# Side-chain preferences of a nanobody at the surface of a NIPSNAP domain

The target was a NIPSNAP domain-containing protein from an Acidimicrobiia bacterium, and the sequence used may represent one domain of it. Its site spanned helical segments, a stretch of strand and the adjoining loop residues.

Target sequence: MNAQLRIYDIKPGMMEEFAAKVDEELLPIRLDHGFRRSGPWIVEESYQYVWIVHHDGQESFEEVDKRYYADPRRDEMSFNPMDYITRVDARMLTPIQ

Starting nanobody (VHH): QVQLQESGGGLVQAGGSLRLSCAASGGSISRLIMAWFRQAPGKAREFAAGISSDGGSTDYEDSVKGRFTISRDNAKNTMYLQMNSLKPEDTAVYYCAAGIPIPGTVDKFRNSEYYWGKGTQVTVSS

Predicted structure:
Amino acid sequence: MNAQLRIYDIKPGMMEEFAAKVDEELLPIRLDHGFRRSGPWIVEESYQYVWIVHHDGQESFEEVDKRYYADPRRDEMSFNPMDYITRVDARMLTPIQ
Amino acid sequence: QVQLQESGGGLVQAGGSLRLSCAASGGSISRLIMAWFRQAPGKAREFAAGISSDGGSTDYEDSVKGRFTISRDNAKNTMYLQMNSLKPEDTAVYYCAAGIPIPGTVDKFRNSEYYWGKGTQVTVSS
Repeated sequence: MNAQLRIYDIKPGMMEEFAAKVDEELLPIRLDHGFRRSGPWIVEESYQYVWIVHHDGQESFEEVDKRYYADPRRDEMSFNPMDYITRVDARMLTPIQ
Repeated sequence: QVQLQESGGGLVQAGGSLRLSCAASGGSISRLIMAWFRQAPGKAREFAAGISSDGGSTDYEDSVKGRFTISRDNAKNTMYLQMNSLKPEDTAVYYCAAGIPIPGTVDKFRNSEYYWGKGTQVTVSS
């Protein structure tokens, strides 16, 4: 099981719209590539969007993620995540069990 | 918010050179990673070269290593791609891209969110 923690700092006032657009447009593309999502969560103190991306297949997370970012449907979304996000942190996770 | 405009494309003979420029406006690139992607007819857009926000780290797709050199001038808000020893296989639309760096990794150019330029055509004749 491969998982990546993602933490996004979101521009003031844009969290609700960002979360909705991710659910409506970005997440379906991730699901088609075999990803699953945990969350999302909001850290209210710091105005951060937090989620975990899972991929359970045999191919490395990095290679599948590369194909996802190259998917032309990402150019067809009604929004650009860069218009919402001011900082990104992404860390690979290792399960304890 | 950041707008990117490529220039310097054109027609060149195999073995020749071109220098592409990417001018940014509407915001500074000094805190952004920058990259060049290219798209040949009928193919997906592919990573070609990337450069960290301070210029200290670069990465290249294997097919262009040793022939292409990415650079940036943050004071001029501009990125460059020097393309030498051009081959017909290098024919593509070249896109400038600007994105948020991800801490703790030097090789995330392919896995980033980007603002995209409009592209410039490079055609390499045999």

Residues are numbered sequentially along each chain, without an antibody numbering scheme. All structures were predicted by computation, and all outcomes were calculated from their interfaces rather than measured.

The starting nanobody engaged the site mainly through CDR3. Its Ile100 and Ile102 lay along the target's strand, residues 107 to 111 faced the helical surface from Glu62 to Tyr69, and residues 113 to 115 met the target's Arg74 and the stretch from Asn80 to Asp83. Framework Arg45 formed a salt bridge with target Asp75. Each design below carried one CDR3 edit and was compared with the working design, the best obtained up to that point.

## The helical surface from Glu62 to Tyr69

Asn111Asp decreased predicted affinity. The binder's asparagine had hydrogen-bonded to target Asp65 and packed against Tyr69. Aspartate kept the packing but lost the hydrogen bond and placed a negative charge beside Asp65. Exchanging an amide that can donate a hydrogen bond for a repelling carboxylate probably explained the decline.

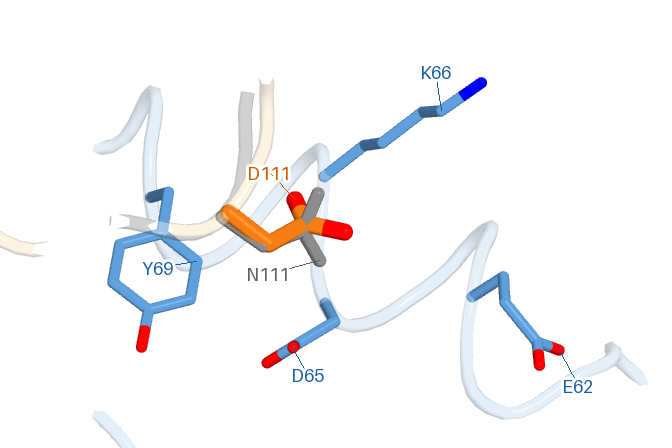
Asn111Asp near target Glu62, Asp65, Lys66 and Tyr69, with the old side chain in gray, the new one in orange and target residues in blue. Here and below, any dashes link polar atoms that lie close in one sampled model; the discussion ignores those that don't recur across predictions.

Asp107Asn was predicted to be tolerated, with no appreciable change. The binder's aspartate had sat near the similarly charged target Glu62, which the neutral asparagine only grazed. Removing that repulsion brought no gain, suggesting that it had cost little, and the edit was not kept.

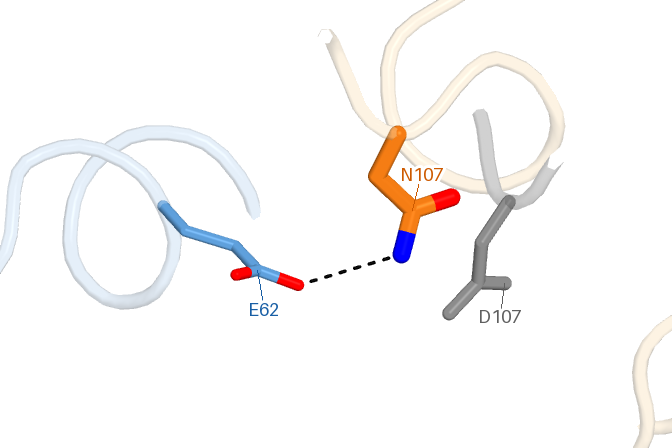
Asp107Asn beside target Glu62.

With Ser112Trp, the nanobody was less likely to bind, by the model. Serine had made only marginal contact with target Tyr69, whereas tryptophan reached Arg6 and Val88. The binder's Asn111 lost its hydrogen bond to Asp65, and its Arg110 no longer brought its charge close to Lys66. The bulky indole may have gained its packing by displacing the neighbouring loop.

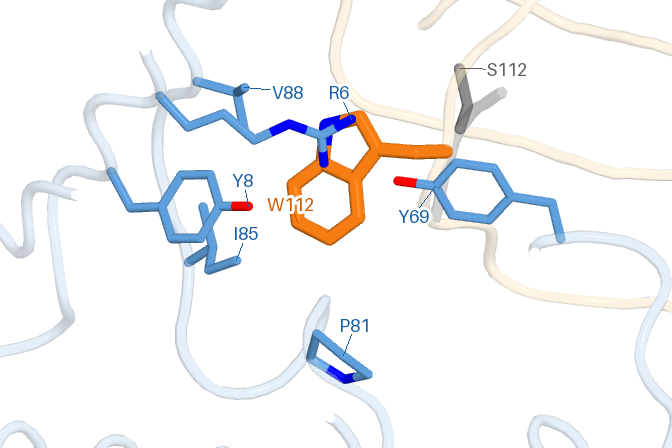
Ser112Trp among target residues including Arg6, Tyr69 and Val88.

## Arg74 and the segment from Asn80 to Met82

Tyr114Ile was predicted to be severely damaging. The binder's tyrosine had made a backbone hydrogen bond to target Asn80, but the variant could not be placed on the target with confidence. Isoleucine has the same backbone groups, so the cause may have been indirect, such as its β-branched side chain altering the loop's shape.

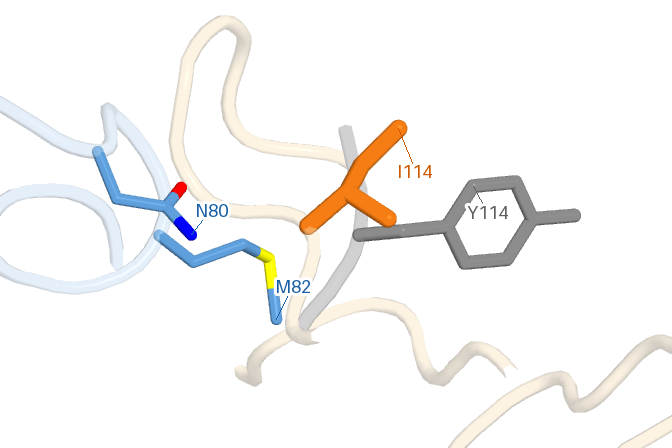
Tyr114Ile, overlaid on the earlier design's pose, near target Asn80 and Met82.

Predicted affinity increased with Glu113Asp. Both acids formed a salt bridge with target Arg74 and packed against Pro81 and Met82, so the contacts did not account for the gain. Being one methylene shorter, aspartate may have held the same pairing with less flexibility to lose. This variant became the working design.

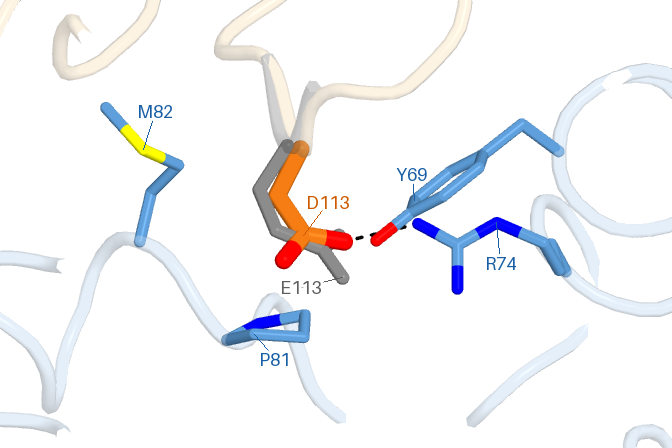
Glu113Asp with target Tyr69, Arg74, Pro81 and Met82.

## The strand and the neighbouring helix

Ile100Leu was predicted to be advantageous. In the working design, the binder's isoleucine lay against target Met82, Ile85, Thr86, Arg87 and Val88, and leucine touched the same residues. The isomers are similarly hydrophobic, but leucine branches farther from the backbone and may have fitted this largely nonpolar patch more comfortably. Leu100 joined Asp113 in the working design.

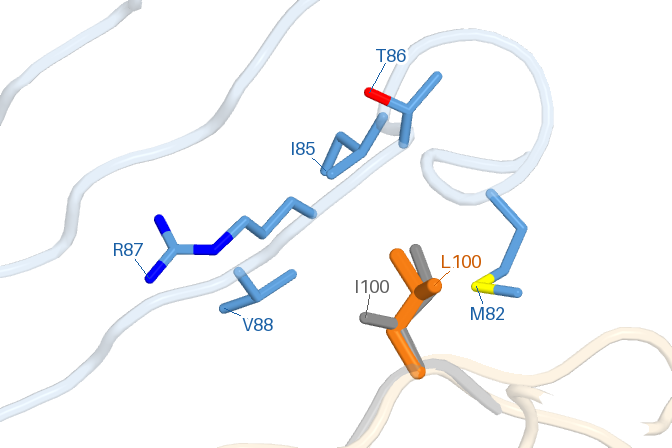
Ile100Leu against target Met82 and Ile85 to Val88.

The Asn111Tyr design was less likely to bind, by the model. Asparagine had packed against target Asp65 and Tyr69 and hydrogen-bonded to the former. Tyrosine retained the packing and extended it to Lys66, but the hydrogen bond disappeared, as did the packing of the binder's Arg110 on Lys66. Together with the aspartate result, this suggested that the position suited a small, neutral polar group.

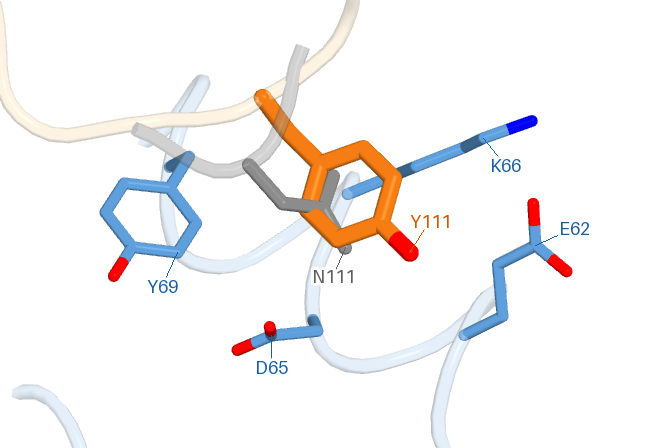
Asn111Tyr facing target Glu62, Asp65, Lys66 and Tyr69.

Pro101Ile caused a large decrease in predicted affinity. Neither proline nor isoleucine did more than brush target Val88, yet the binder's Leu100 lost its packing on that residue and Asn111 lost its hydrogen bond to Asp65. Proline restricts backbone rotation, so it probably helped to hold CDR3 in shape while contributing little direct contact.

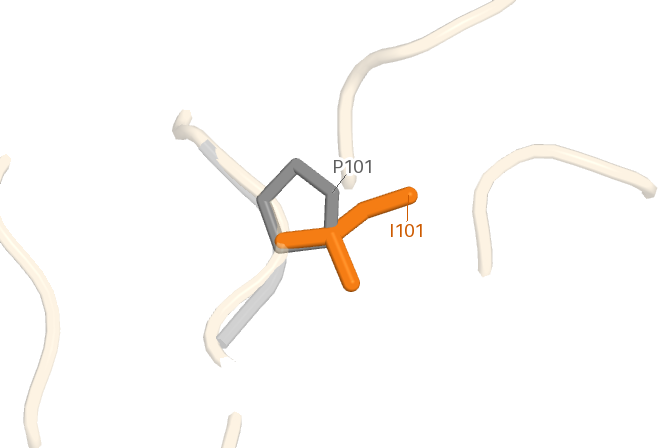
Pro101Ile, with no target residue close enough to be drawn.

## The contact with Asn80

Tyr114Trp was predicted to be damaging. The binder's backbone hydrogen bond to target Asn80 survived, leaving no change in contacts to explain the decline. The larger ring may have been harder to accommodate within the nanobody's own loop.

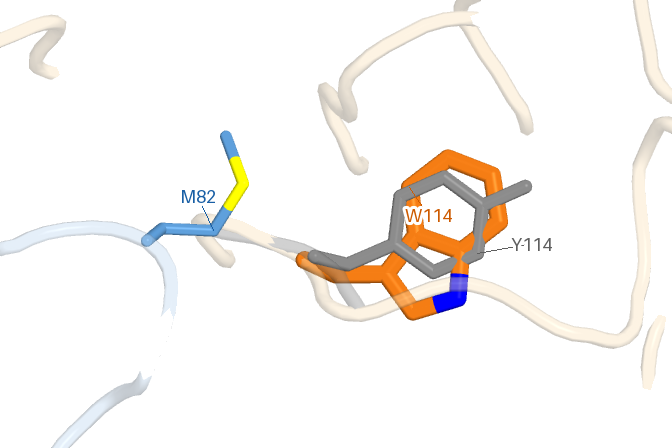
Tyr114Trp near target Met82.

Tyr114Ile, now made in the design carrying Leu100 and Asp113, again sharply decreased predicted affinity. Where tyrosine had supported the backbone bond to target Asn80, isoleucine yielded no reliable binding arrangement. The position thus appeared sensitive to side-chain shape, with a different aromatic ring less disruptive than a branched aliphatic group.

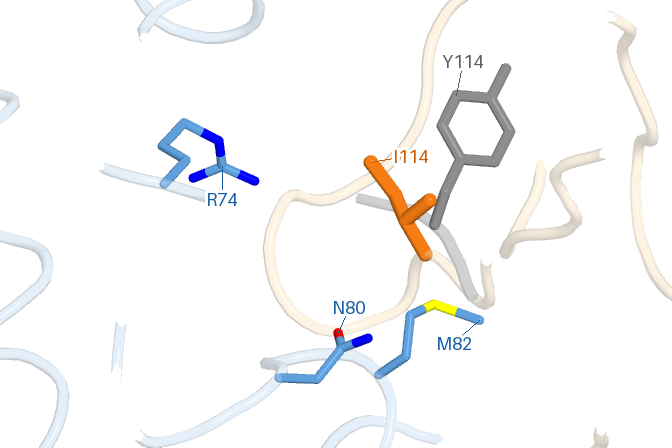
Tyr114Ile, superimposed on the earlier design's pose, with target Arg74, Asn80 and Met82.

## The start of CDR3 beside Met82

Ala98Asp made the nanobody far less likely to bind, by the model. Both side chains only skirted target Met82, but the surrounding contacts shifted. The binder's Thr105 gained packing on Ala90 and its Tyr115 on Asn80, while Leu100 lost contact with Met82, Arg87 and Val88. A carboxylate at the base of the loop probably distorted it enough to draw the leucine away from its patch.

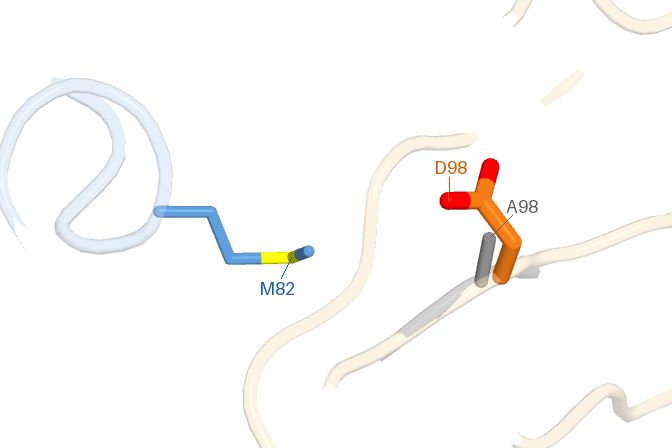
Ala98Asp near target Met82.

Gly99Glu was also predicted to be highly damaging. The binder's glycine had lain at the edge of target Met82, and with glutamate the model found no convincing complex. Glycine needs little room and permits unusual backbone angles, and either property may have mattered here. The added charge offered a further possible explanation that this edit could not separate.

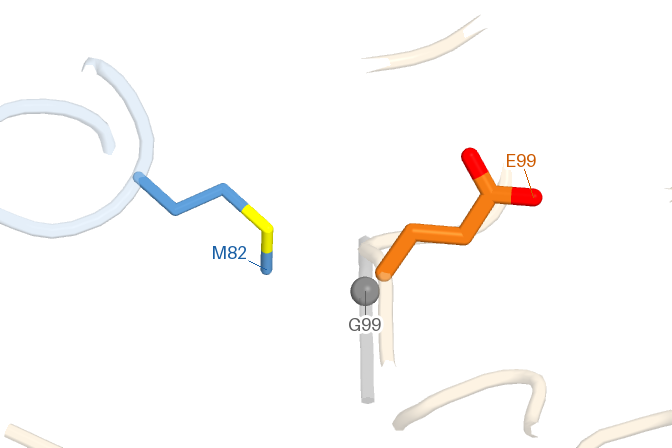
Gly99Glu beside target Met82.

Predicted affinity decreased steeply with Leu100Lys. Leucine had covered target Met82 and Ile85 to Val88, whereas the lysine variant's placement was too uncertain to assign contacts. In the same position, its positive charge would have faced nonpolar side chains and lain near target Arg87. The preference for leucine and isoleucine was consistent with a need for a hydrophobic residue.

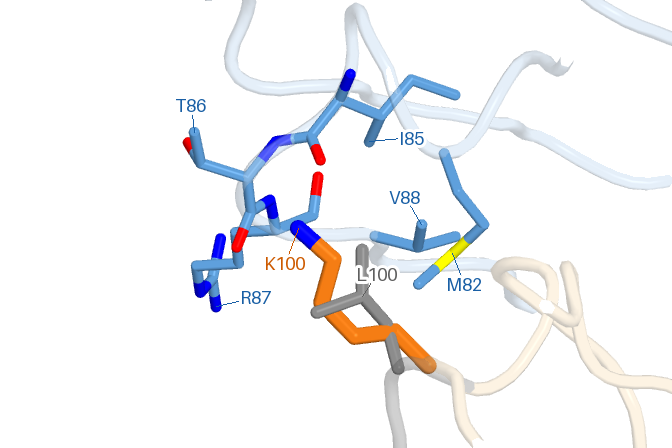
Leu100Lys, laid onto the earlier design's pose, against target Met82 and Ile85 to Val88.

## Lys66, Tyr69 and Arg74

Arg110Tyr left predicted affinity essentially unchanged. The binder's arginine had packed against target Lys66, and tyrosine did likewise. The contact therefore seemed to need no particular charge, perhaps because either side chain could rest against the lysine's hydrocarbon stem. Arg110 remained in the working design.

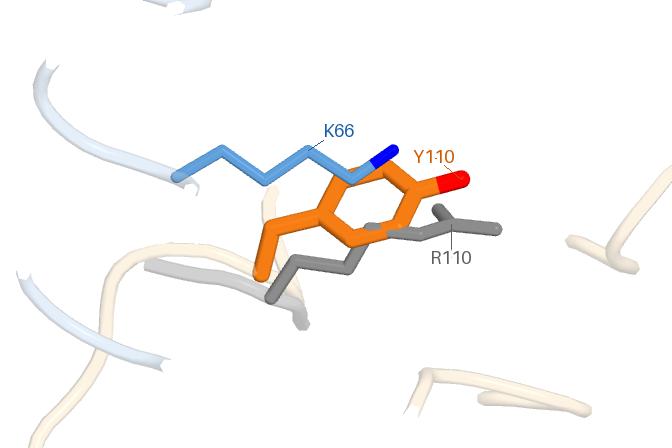
Arg110Tyr alongside target Lys66.

Asp113Glu, which restored the original residue, was predicted to be damaging. The salt bridge to target Arg74 and the packing on Pro81 and Met82 again persisted with either acid. Although the contacts did not distinguish them, the preference for the shorter side chain had now held with both isoleucine and leucine at binder position 100.

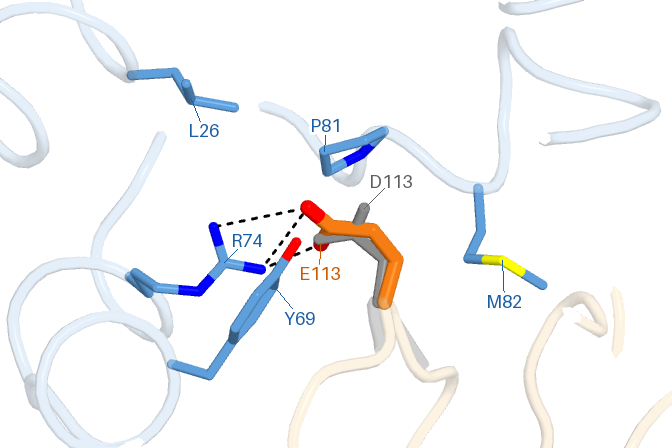
Asp113Glu among target Leu26, Tyr69, Arg74, Pro81 and Met82.

With Ser112Asn, the nanobody was more likely to bind, by the model, and the edit was retained. Serine had lightly touched target Tyr69, and asparagine lay similarly close to both Tyr69 and Arg74. These faint contacts did not explain the gain, though a compact polar residue may have suited the loop better than the earlier tryptophan. The binder's Asn111 also lost its hydrogen bond to Asp65, so losing that bond need not have been the main cause of the earlier declines.

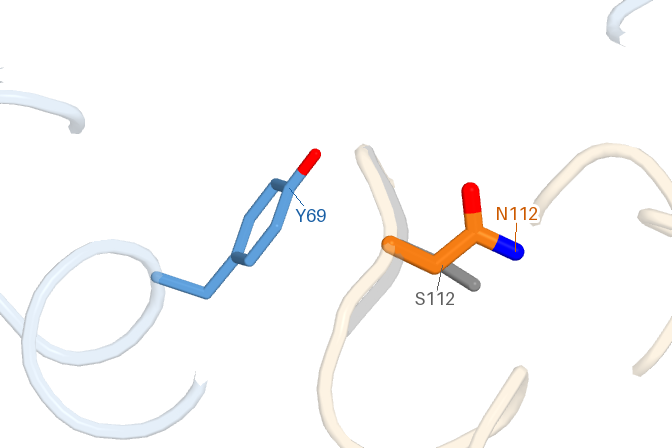
Ser112Asn near target Tyr69.

## The assembled interface

The best design overall combined Ile100Leu, Ser112Asn and Glu113Asp. It was far more likely to bind than the starting nanobody, by the model, and its interface was predicted with confidence.

Final sequence: QVQLQESGGGLVQAGGSLRLSCAASGGSISRLIMAWFRQAPGKAREFAAGISSDGGSTDYEDSVKGRFTISRDNAKNTMYLQMNSLKPEDTAVYYCAAGLPIPGTVDKFRNNDYYWGKGTQVTVSS

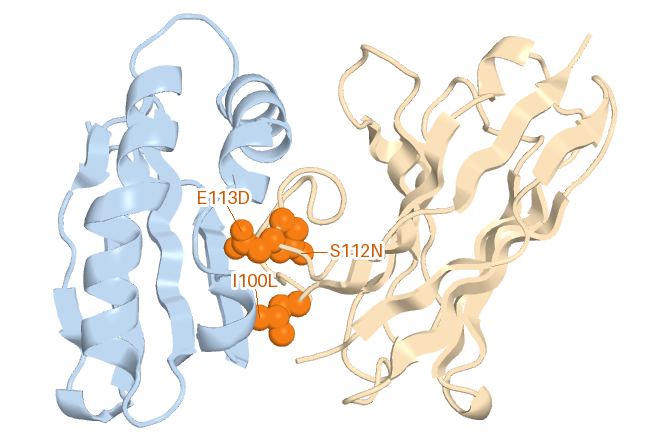
The whole final complex, with the target in pale blue, the binder in pale orange and side chains that differ from the start as orange spheres.

## What the target wants from a binder

The predictions favored a hydrophobic side chain at binder position 100, preferably leucine, against target Met82 and Ile85 to Val88. They also favored a short acid at position 113, paired with target Arg74 and packed on Pro81 and Met82. Tyrosine was preferred at 114, where the backbone bonded to target Asn80. Asparagine was preferred at both 111 and 112, the former packing against target Asp65, Lys66 and Tyr69. Positions 107 and 110 accepted the neutral replacements tried.

Other contacts in the final model came from residues that were never edited, so their preferences remained untested. The binder's Ile102 packed on target Val88 and Ala90, while its Tyr115 packed on Met82 and hydrogen-bonded to that residue's backbone and to Asp83. In the framework, Arg45 paired with target Asp75, and Gln1 made a backbone hydrogen bond to Asp83.

The predictions argued against lysine at binder position 100, an acid at 111 facing target Asp65, bulky aromatics at 111 or 112, and isoleucine or tryptophan at 114. They also strongly favored keeping the binder's Ala98, Gly99 and Pro101, which hardly touched the target but probably shaped the loop that did.